The target is the tRNA-binding domain of the phenylalanine--tRNA ligase beta subunit from Ehrlichia canis: CEHLKTFVIAEVLEVNPHHSANKLKICKVSDGKQILQVVCGASNVKVGMKSVLACVGSIMPTDQSIIEVVKLRGVESYGMLCSNDELGIVDHRNSKNGIIELPNTYNVGDTFF

The starting design is a 72-residue helical minibinder: SREEREARRFVRRMAILVERWARGEDSASIMIRFAAGLVRARKNPTLGRLFREAYEENPAFRRLTDRILADQ

Structure prediction before any mutation:
């Protein structure tokens, strides 16, 4: 698997609350080929949003963790929706970090890098 | 060895995530990344040993580990 090809442009199709964890959302996310369940804690996640998915196998640039299928509070997550900080991207604006929100001109399934 | 130095560096990075979690920072991405580290530690004996050492010596590391394992 190539280092940067595993970070793909993805679309959030569903956002459902986690019944036992108020800050967690259970999301259905399209990577252009399949729909994946991804657990997300970001306050800005919403249906229709395009973001950056670190697919299973991705090596996170900031801490070298390798994304795996994991269970959080009983719910499986097949990847991670990324913030700028998690990808090592400097944002010079004063906005609070959340997961990256991409313009609609980005194509779901394309590599982000 | 190089492998051991890299494994120690990785465990230190995981301990930093643990500290952020313990302070109340956004825990979903931290938990995903830490849980991924535990999966890797099961597959790599050097990481496994170092994770066990951190578990025994660091209460917050232990709490997050126990939390994630209970989710399995």
């Amino acid at each position: 698997c190539e280092h940067l090809k595993t970070f793909v442009i993805a679309e959030v199709l569903e956002v459902n609350p986690h019944h036992s964890a108020n800050k967690l959302k259970i999301c259905k996310v399209s990577d252009g080929k399949q729909i994946l369940q991804v657990v997300c804690g970001a306050s800005n996640v919403k249906v229709g949003m395009k973001s950056v998915l670190a697919c299973v196998g991705s090596i996170m640039p900031t801490d070298q963790s390798i994304i795996e299928v994991v269970k959080l509070r009983g719910v499986e997550s097949y990847g991670m929706l990324c913030s700028n900080d998690e990808l090592g991207i400097v944002d010079h604006r004063n906005s609070k970090n959340g997961i990256i929100e991409l313009p609609n001109t980005y194509n779901v399934g394309d590599t982000f890098f | 060895s190089r492998e051991e130095r890299e494994a120690r560096r990785f465990v230190r990075r995981m301990a930093i995530l643990v500290e952020r979690w313990a302070r109340g920072e956004d825990s979903a991405s931290i938990m995903i990344r830490f849980a991924a580290g535990l999966v890797r530690a099961r597959k790599n004996p050097t990481l496994g040993r170092l994770f066990r050492e951190a578990y025994e010596e660091n209460p917050a590391f232990r709490r997050l580990t126990d939390r994630i394992l209970a989710d399995q």

Nothing here was measured in the laboratory: the structures and the effects on binding are all computed predictions.

The site combines a hydrophobic patch (target V70, L72 and M80) with acidic residues (target D63, E68 and E86). Binder helix 2 lies across it, setting I32 on the patch and R33 against target D63 and E86. Helix 1 meets target D63 and S65, and helix 4 reaches target L72 and R73. Each round alters the parent sequence, meaning the best design so far, and is compared with it.

Round 1 makes the change D71G in helix 4. The aspartate rests against target L72 and R73 and hydrogen-bonds to the R73 backbone. The variant's predicted affinity, set against the parent sequence, comes out even. G71 forms a backbone hydrogen bond with target G74, which may offset the missing side chain. The change is not kept.

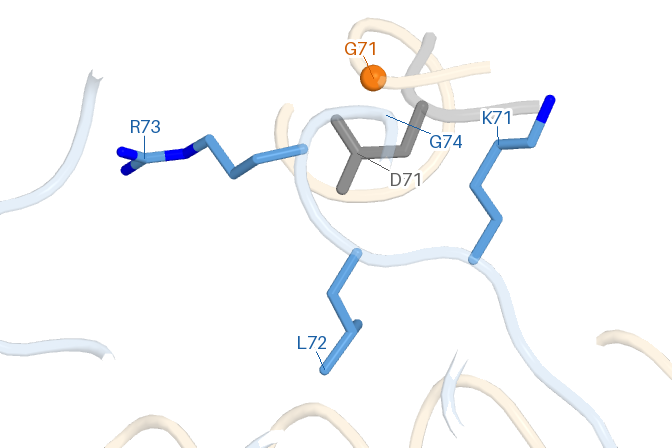
D71G beside target L72, R73 and G74, with the old side chain gray, the new residue orange and target residues blue. Each close-up shows one of several predicted models, with close polar atoms joined by dashes; only those that persist from model to model count as bonds in the text.

Round 2 combines A35L, at a helix 2 alanine touching target V70, with D71Y, at the aspartate beside target L72 and R73. With both on the binder, predicted affinity decreases relative to the parent sequence. The variant cannot be placed reliably on the target, so contacts offer no explanation. Both changes are dropped.

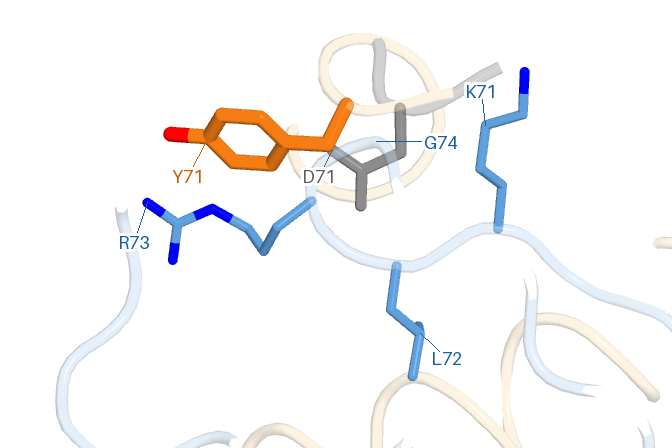
D71Y near target L72, R73 and G74, with the variant laid onto the earlier design's pose.

Round 3 pairs I32P with A35Y. Binder I32 covers target V70, L72 and M80, while A35 touches V70. The variant is predicted to bind about as strongly as the parent sequence. P32 keeps the isoleucine's partners, Y35 reaches target E68 as well as V70, and binder D26 picks up target G41 and A42. Proline usually strains a helix, so gains and costs may cancel. The parent sequence stays.

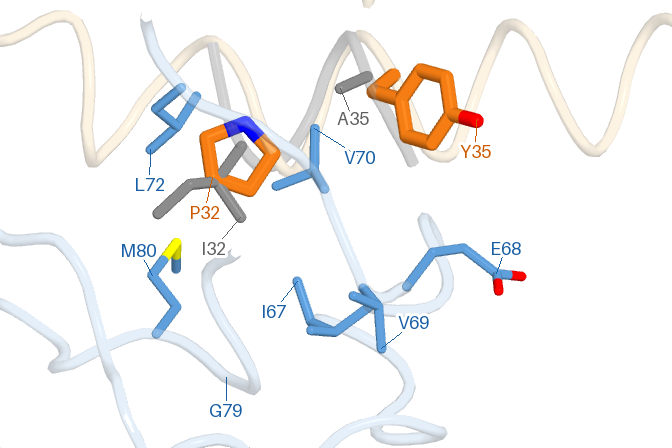
I32P and A35Y with target E68, V70, L72 and M80.

Round 4 makes R33K and R40H, both in helix 2. R33 forms salt bridges with target D63 and E86 and leans on M80, while R40 only grazes target Q64. Incorporating the pair is predicted to boost affinity. K33 keeps both bridges and the M80 contact and adds packing against target D63 and S65, and H40 settles on target I66. The shorter side chains may fit this surface more closely, though their contributions cannot be separated. Both enter the parent sequence.

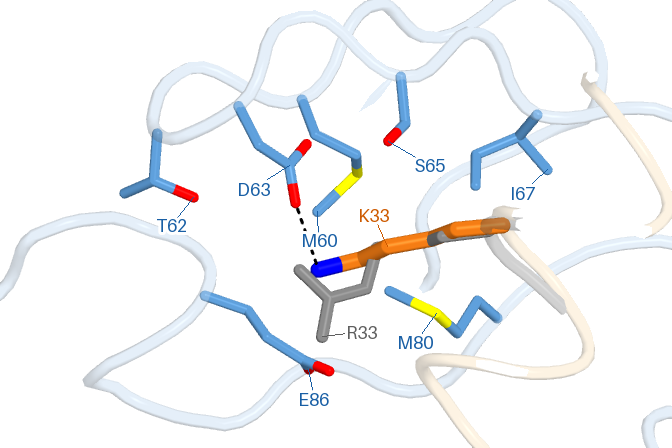
R33K among target D63, S65, M80 and E86.

Round 5 tries D26A, in a binder loop with no lasting target contact, and I68T, at a helix 4 residue that brushes target L72. Computed affinity comes out about level with the parent sequence. Neither new residue holds a steady contact, which suggests that both positions are peripheral. Neither change is carried forward.

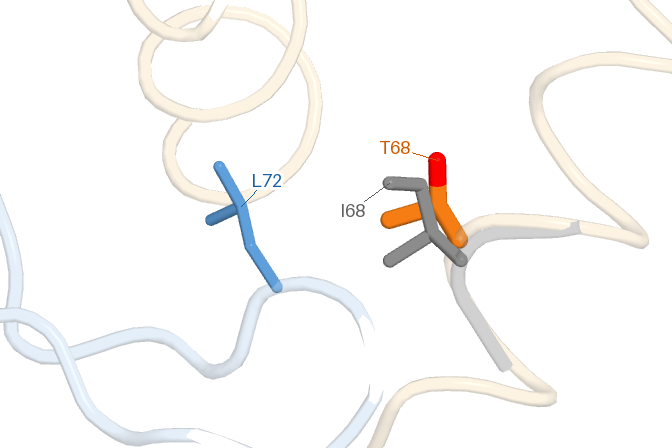
I68T beside target L72.

Round 6 joins I32V to D71G. I32 sits on the hydrophobic patch, and D71 now engages target L72, R73 and G74, including a salt bridge to R73. With these changes, modelled affinity falls below that of the parent sequence, and they are discarded. V32 keeps target L72 and M80 but no longer reaches V70, and G71 makes only faint contact. Since D71G alone was neutral, the shortened residue 32 is the likelier cause, although that earlier test used a different parent sequence.

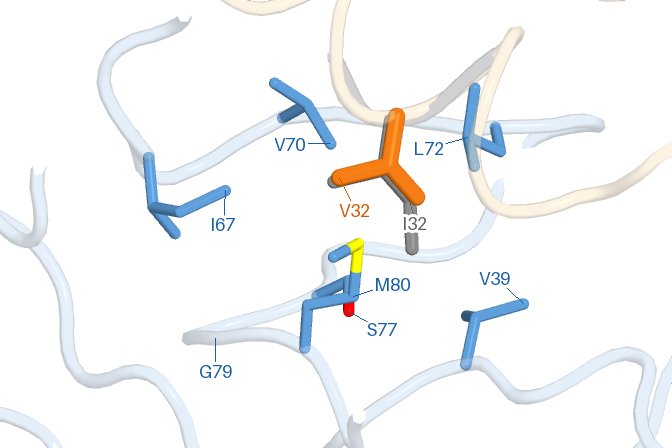
I32V facing target V70, L72 and M80.

Round 7 makes K33Y, replacing the lysine that bridges target D63 and E86 and lies against S65 and M80. The variant is predicted to bind far less strongly than the parent sequence, and no dependable bound arrangement emerges. A bulky, uncharged ring is probably a poor substitute for a flexible cation between two carboxylates. K33 stays.

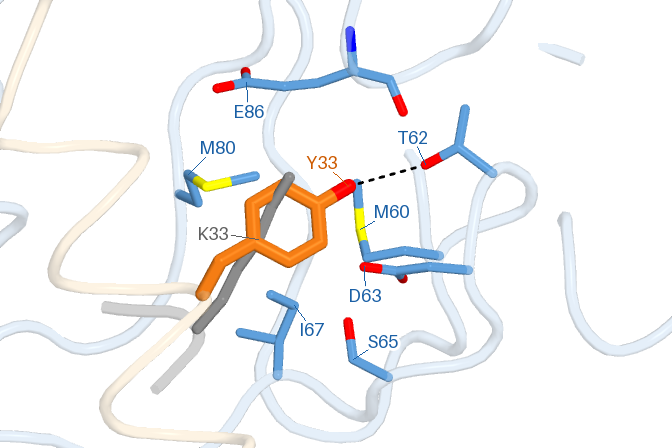
K33Y with target D63, S65, M80 and E86.

Round 8 combines K33R, at that same bridging lysine, with H40D, at the histidine resting on target I66. Incorporating them is expected to reduce affinity. R33 still bridges target D63 and E86, but D40 loses the I66 contact and puts a negative charge near target E68. Repulsion is a plausible cause, though the arginine may contribute. The pair is set aside.

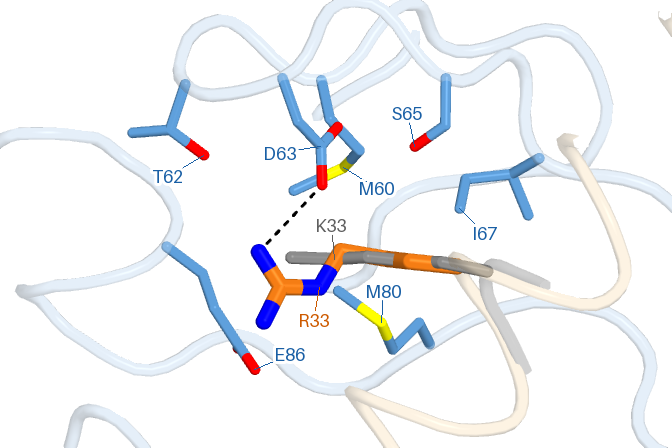
K33R near target M60, D63, M80 and E86.

Round 9 makes R13V in helix 1 and K43T in helix 2. R13 lies along target D63 and Q64, and K43 just reaches target E68. The variant's predicted affinity comes out behind that of the parent sequence. V13 touches only D63, and T43 has no stable partner. Each change removes a positive charge near an acidic target residue, which may explain the loss. Neither is kept.

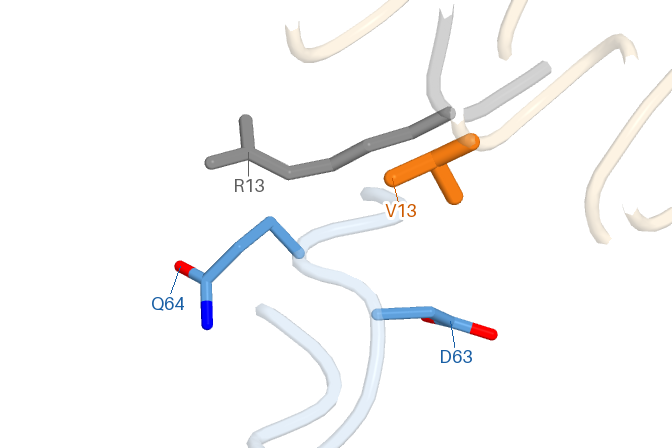
R13V beside target D63 and Q64.

Round 10 makes V39S in binder helix 2, where the valine presses against target E68. With serine there, predicted affinity drops far below that of the parent sequence. S39 does hydrogen-bond to E68, while binder A36 loses its contact with target I67. A new hydrogen bond must compete with water, and here it probably fails to repay the lost packing. The valine stays.

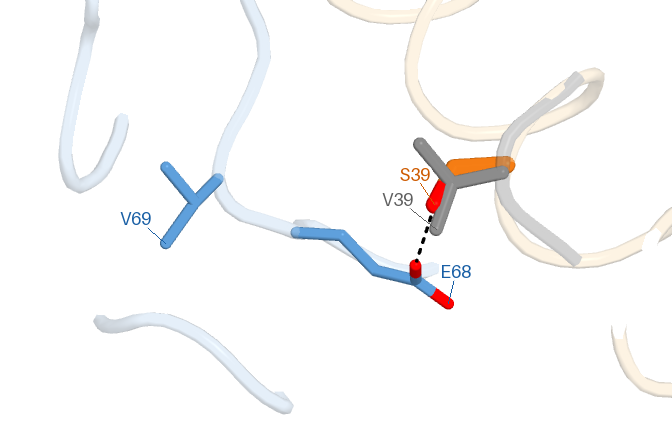
Binder V39S next to target E68 and V69.

Round 11 makes A36G in helix 2, removing a methyl group that contacts target I67 and E68. The variant is predicted to bind more strongly than the parent sequence. G36 only skims target I66, E68 and V70, so the contacts do not explain the gain. Perhaps the helix sits more comfortably against the target strand without a side chain here. A36G joins the parent sequence.

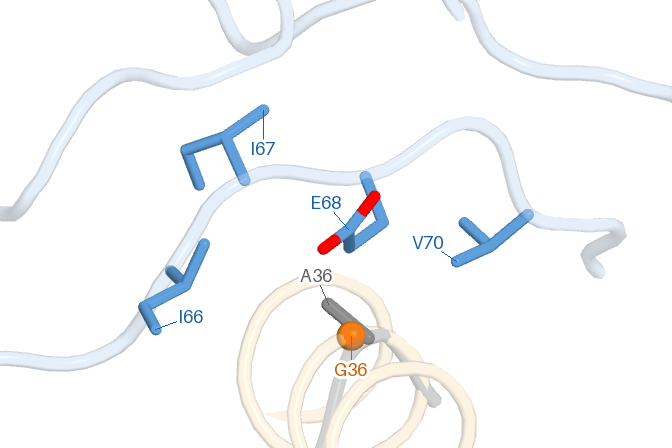
A36G opposite target I66, I67, E68 and V70.

Round 12 pairs A28V with A35G, both in helix 2. A28 is in only glancing contact with target L24, C40, G41 and L72, and A35 rests on target V70. Incorporating the two is predicted to raise affinity. V28 nestles against target L24, V39, C40 and G41, G35 hardly meets V70, and binder H40 gains packing and a hydrogen bond with target E68, which loses a salt bridge to binder K43. Valine plausibly fills space that alanine left open, but neither change is tested alone. Both are carried forward.

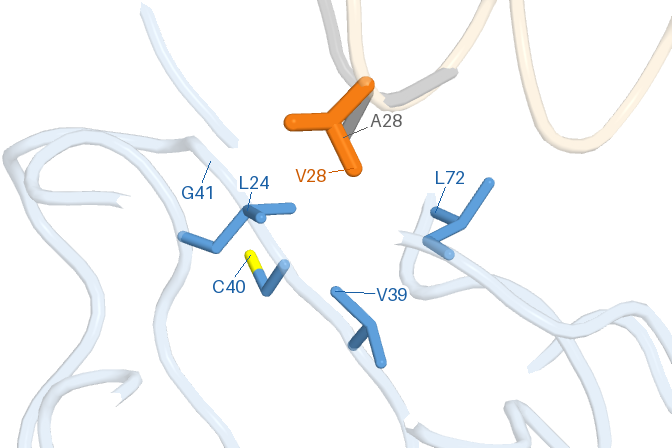
A28V with target L24, V39, C40 and G41.

Round 13 tries K33R and G35A. K33 bridges target D63 and E86 and touches S65 and M80, while G35 lies at the edge of target V70. Set against the parent sequence, computed affinity comes out behind. R33 keeps both salt bridges and A35 regains packing on V70, so the contacts give little explanation, apart from binder F10 leaving target I66. The parent sequence is unchanged.

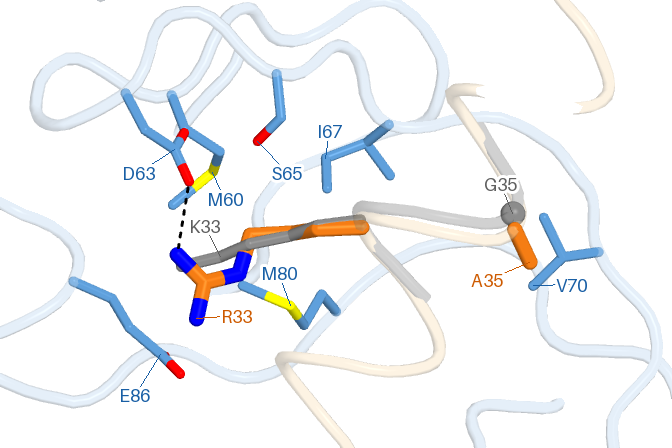
K33R and G35A with target D63, V70, M80 and E86.

Round 14 makes K33I, again at the lysine between target D63 and E86. With isoleucine on the binder, predicted affinity decreases relative to the parent sequence. I33 holds on to target M80 but cannot form either salt bridge, suggesting that hydrophobic contact is only part of what this position needs. The lysine is retained.

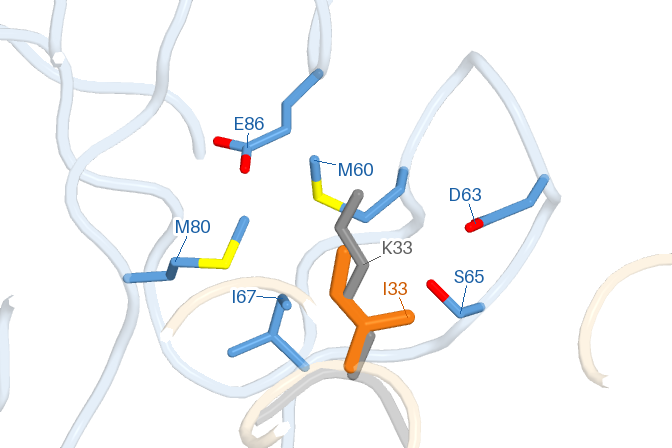
K33I among target D63, M80 and E86.

Round 15 combines F10H in helix 1 with D71Y. F10 leans on target I66, and D71 contacts target L72 and R73, hydrogen-bonding to the latter's backbone. The variant is predicted to bind far more weakly than the parent sequence and is dropped. H10 finds no steady partner. Y71 touches R73 and makes a backbone bond to target G74, but gives up L72, and binder Q72 loses its hydrogen bond to target K71. Both flanks seem to loosen, and either change could be responsible.

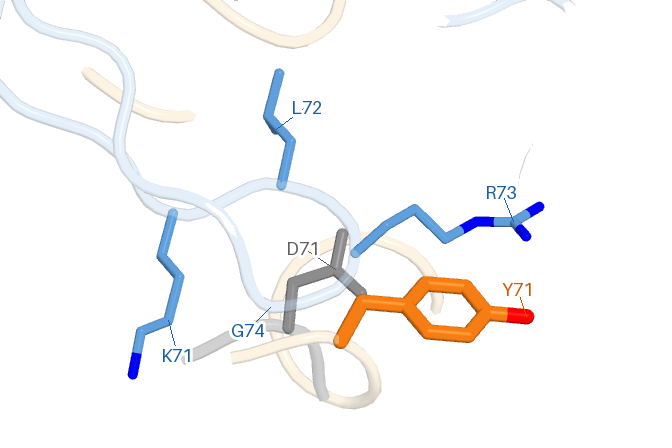
D71Y alongside target K71, L72, R73 and G74.

Round 16 makes M14Q in helix 1, where methionine lies against target S65. Incorporating it is expected to leave affinity about the same. Q14 hydrogen-bonds to S65, while binder K33 loses its salt bridge to target E86, so the exchanges may balance. The change is not adopted.

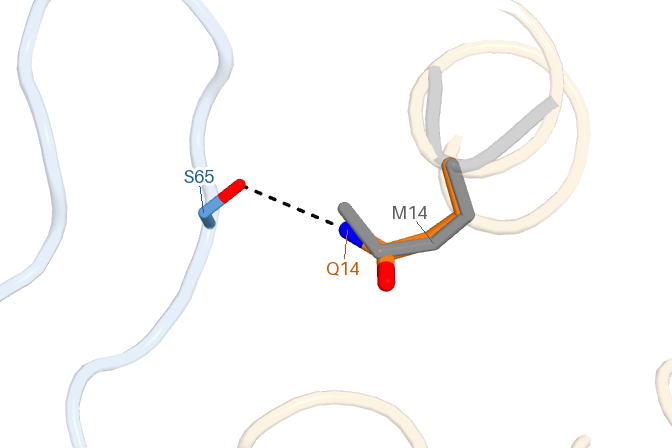
M14Q beside target S65.

The best design overall comes from round 12, carries A28V, R33K, A35G, A36G and R40H, and is predicted to bind far better than the start, with a confidently modelled interface: SREEREARRFVRRMAILVERWARGEDSVSIMIKFGGGLVHARKNPTLGRLFREAYEENPAFRRLTDRILADQ

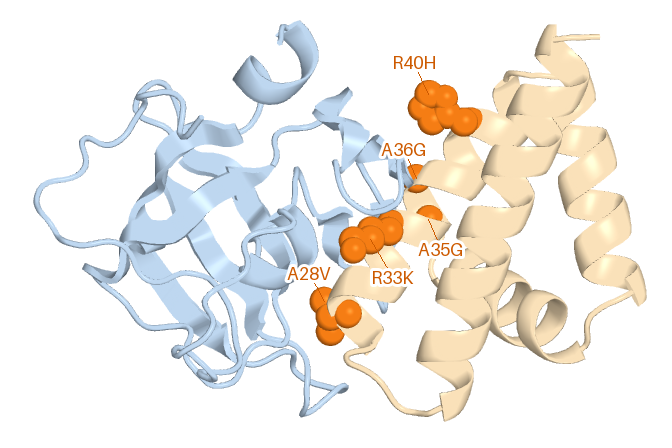
The whole final complex, with the target pale blue, the binder pale orange and the side chains that differ from the start as orange spheres.

For this target, the predictions favor an interface carried by binder helix 2. They favor valine at 28 against target L24, V39, C40 and G41, a hydrophobic residue at 32 that spans target V70, L72 and M80, and lysine at 33 between target D63 and E86. Further along, they prefer glycine to alanine at 36 and valine to serine at 39, each shown by a single change. Glycine at 35 and histidine at 40, like valine at 28, have support only from paired changes. On the flanks, the favored binder keeps F10 on target I66 and R13 near target D63 and Q64, while positions 14, 26 and 68 tolerate the substitutions tried.

The predictions argue against an uncharged residue at binder position 33 and against trading the packing at 39 for a small polar group. Less certainly, because the changes came in pairs, they disfavor valine at 32, arginine in place of lysine at 33, an acid at 40 near target E68, tyrosine at 71, and removing the positive charges at 13 and 43.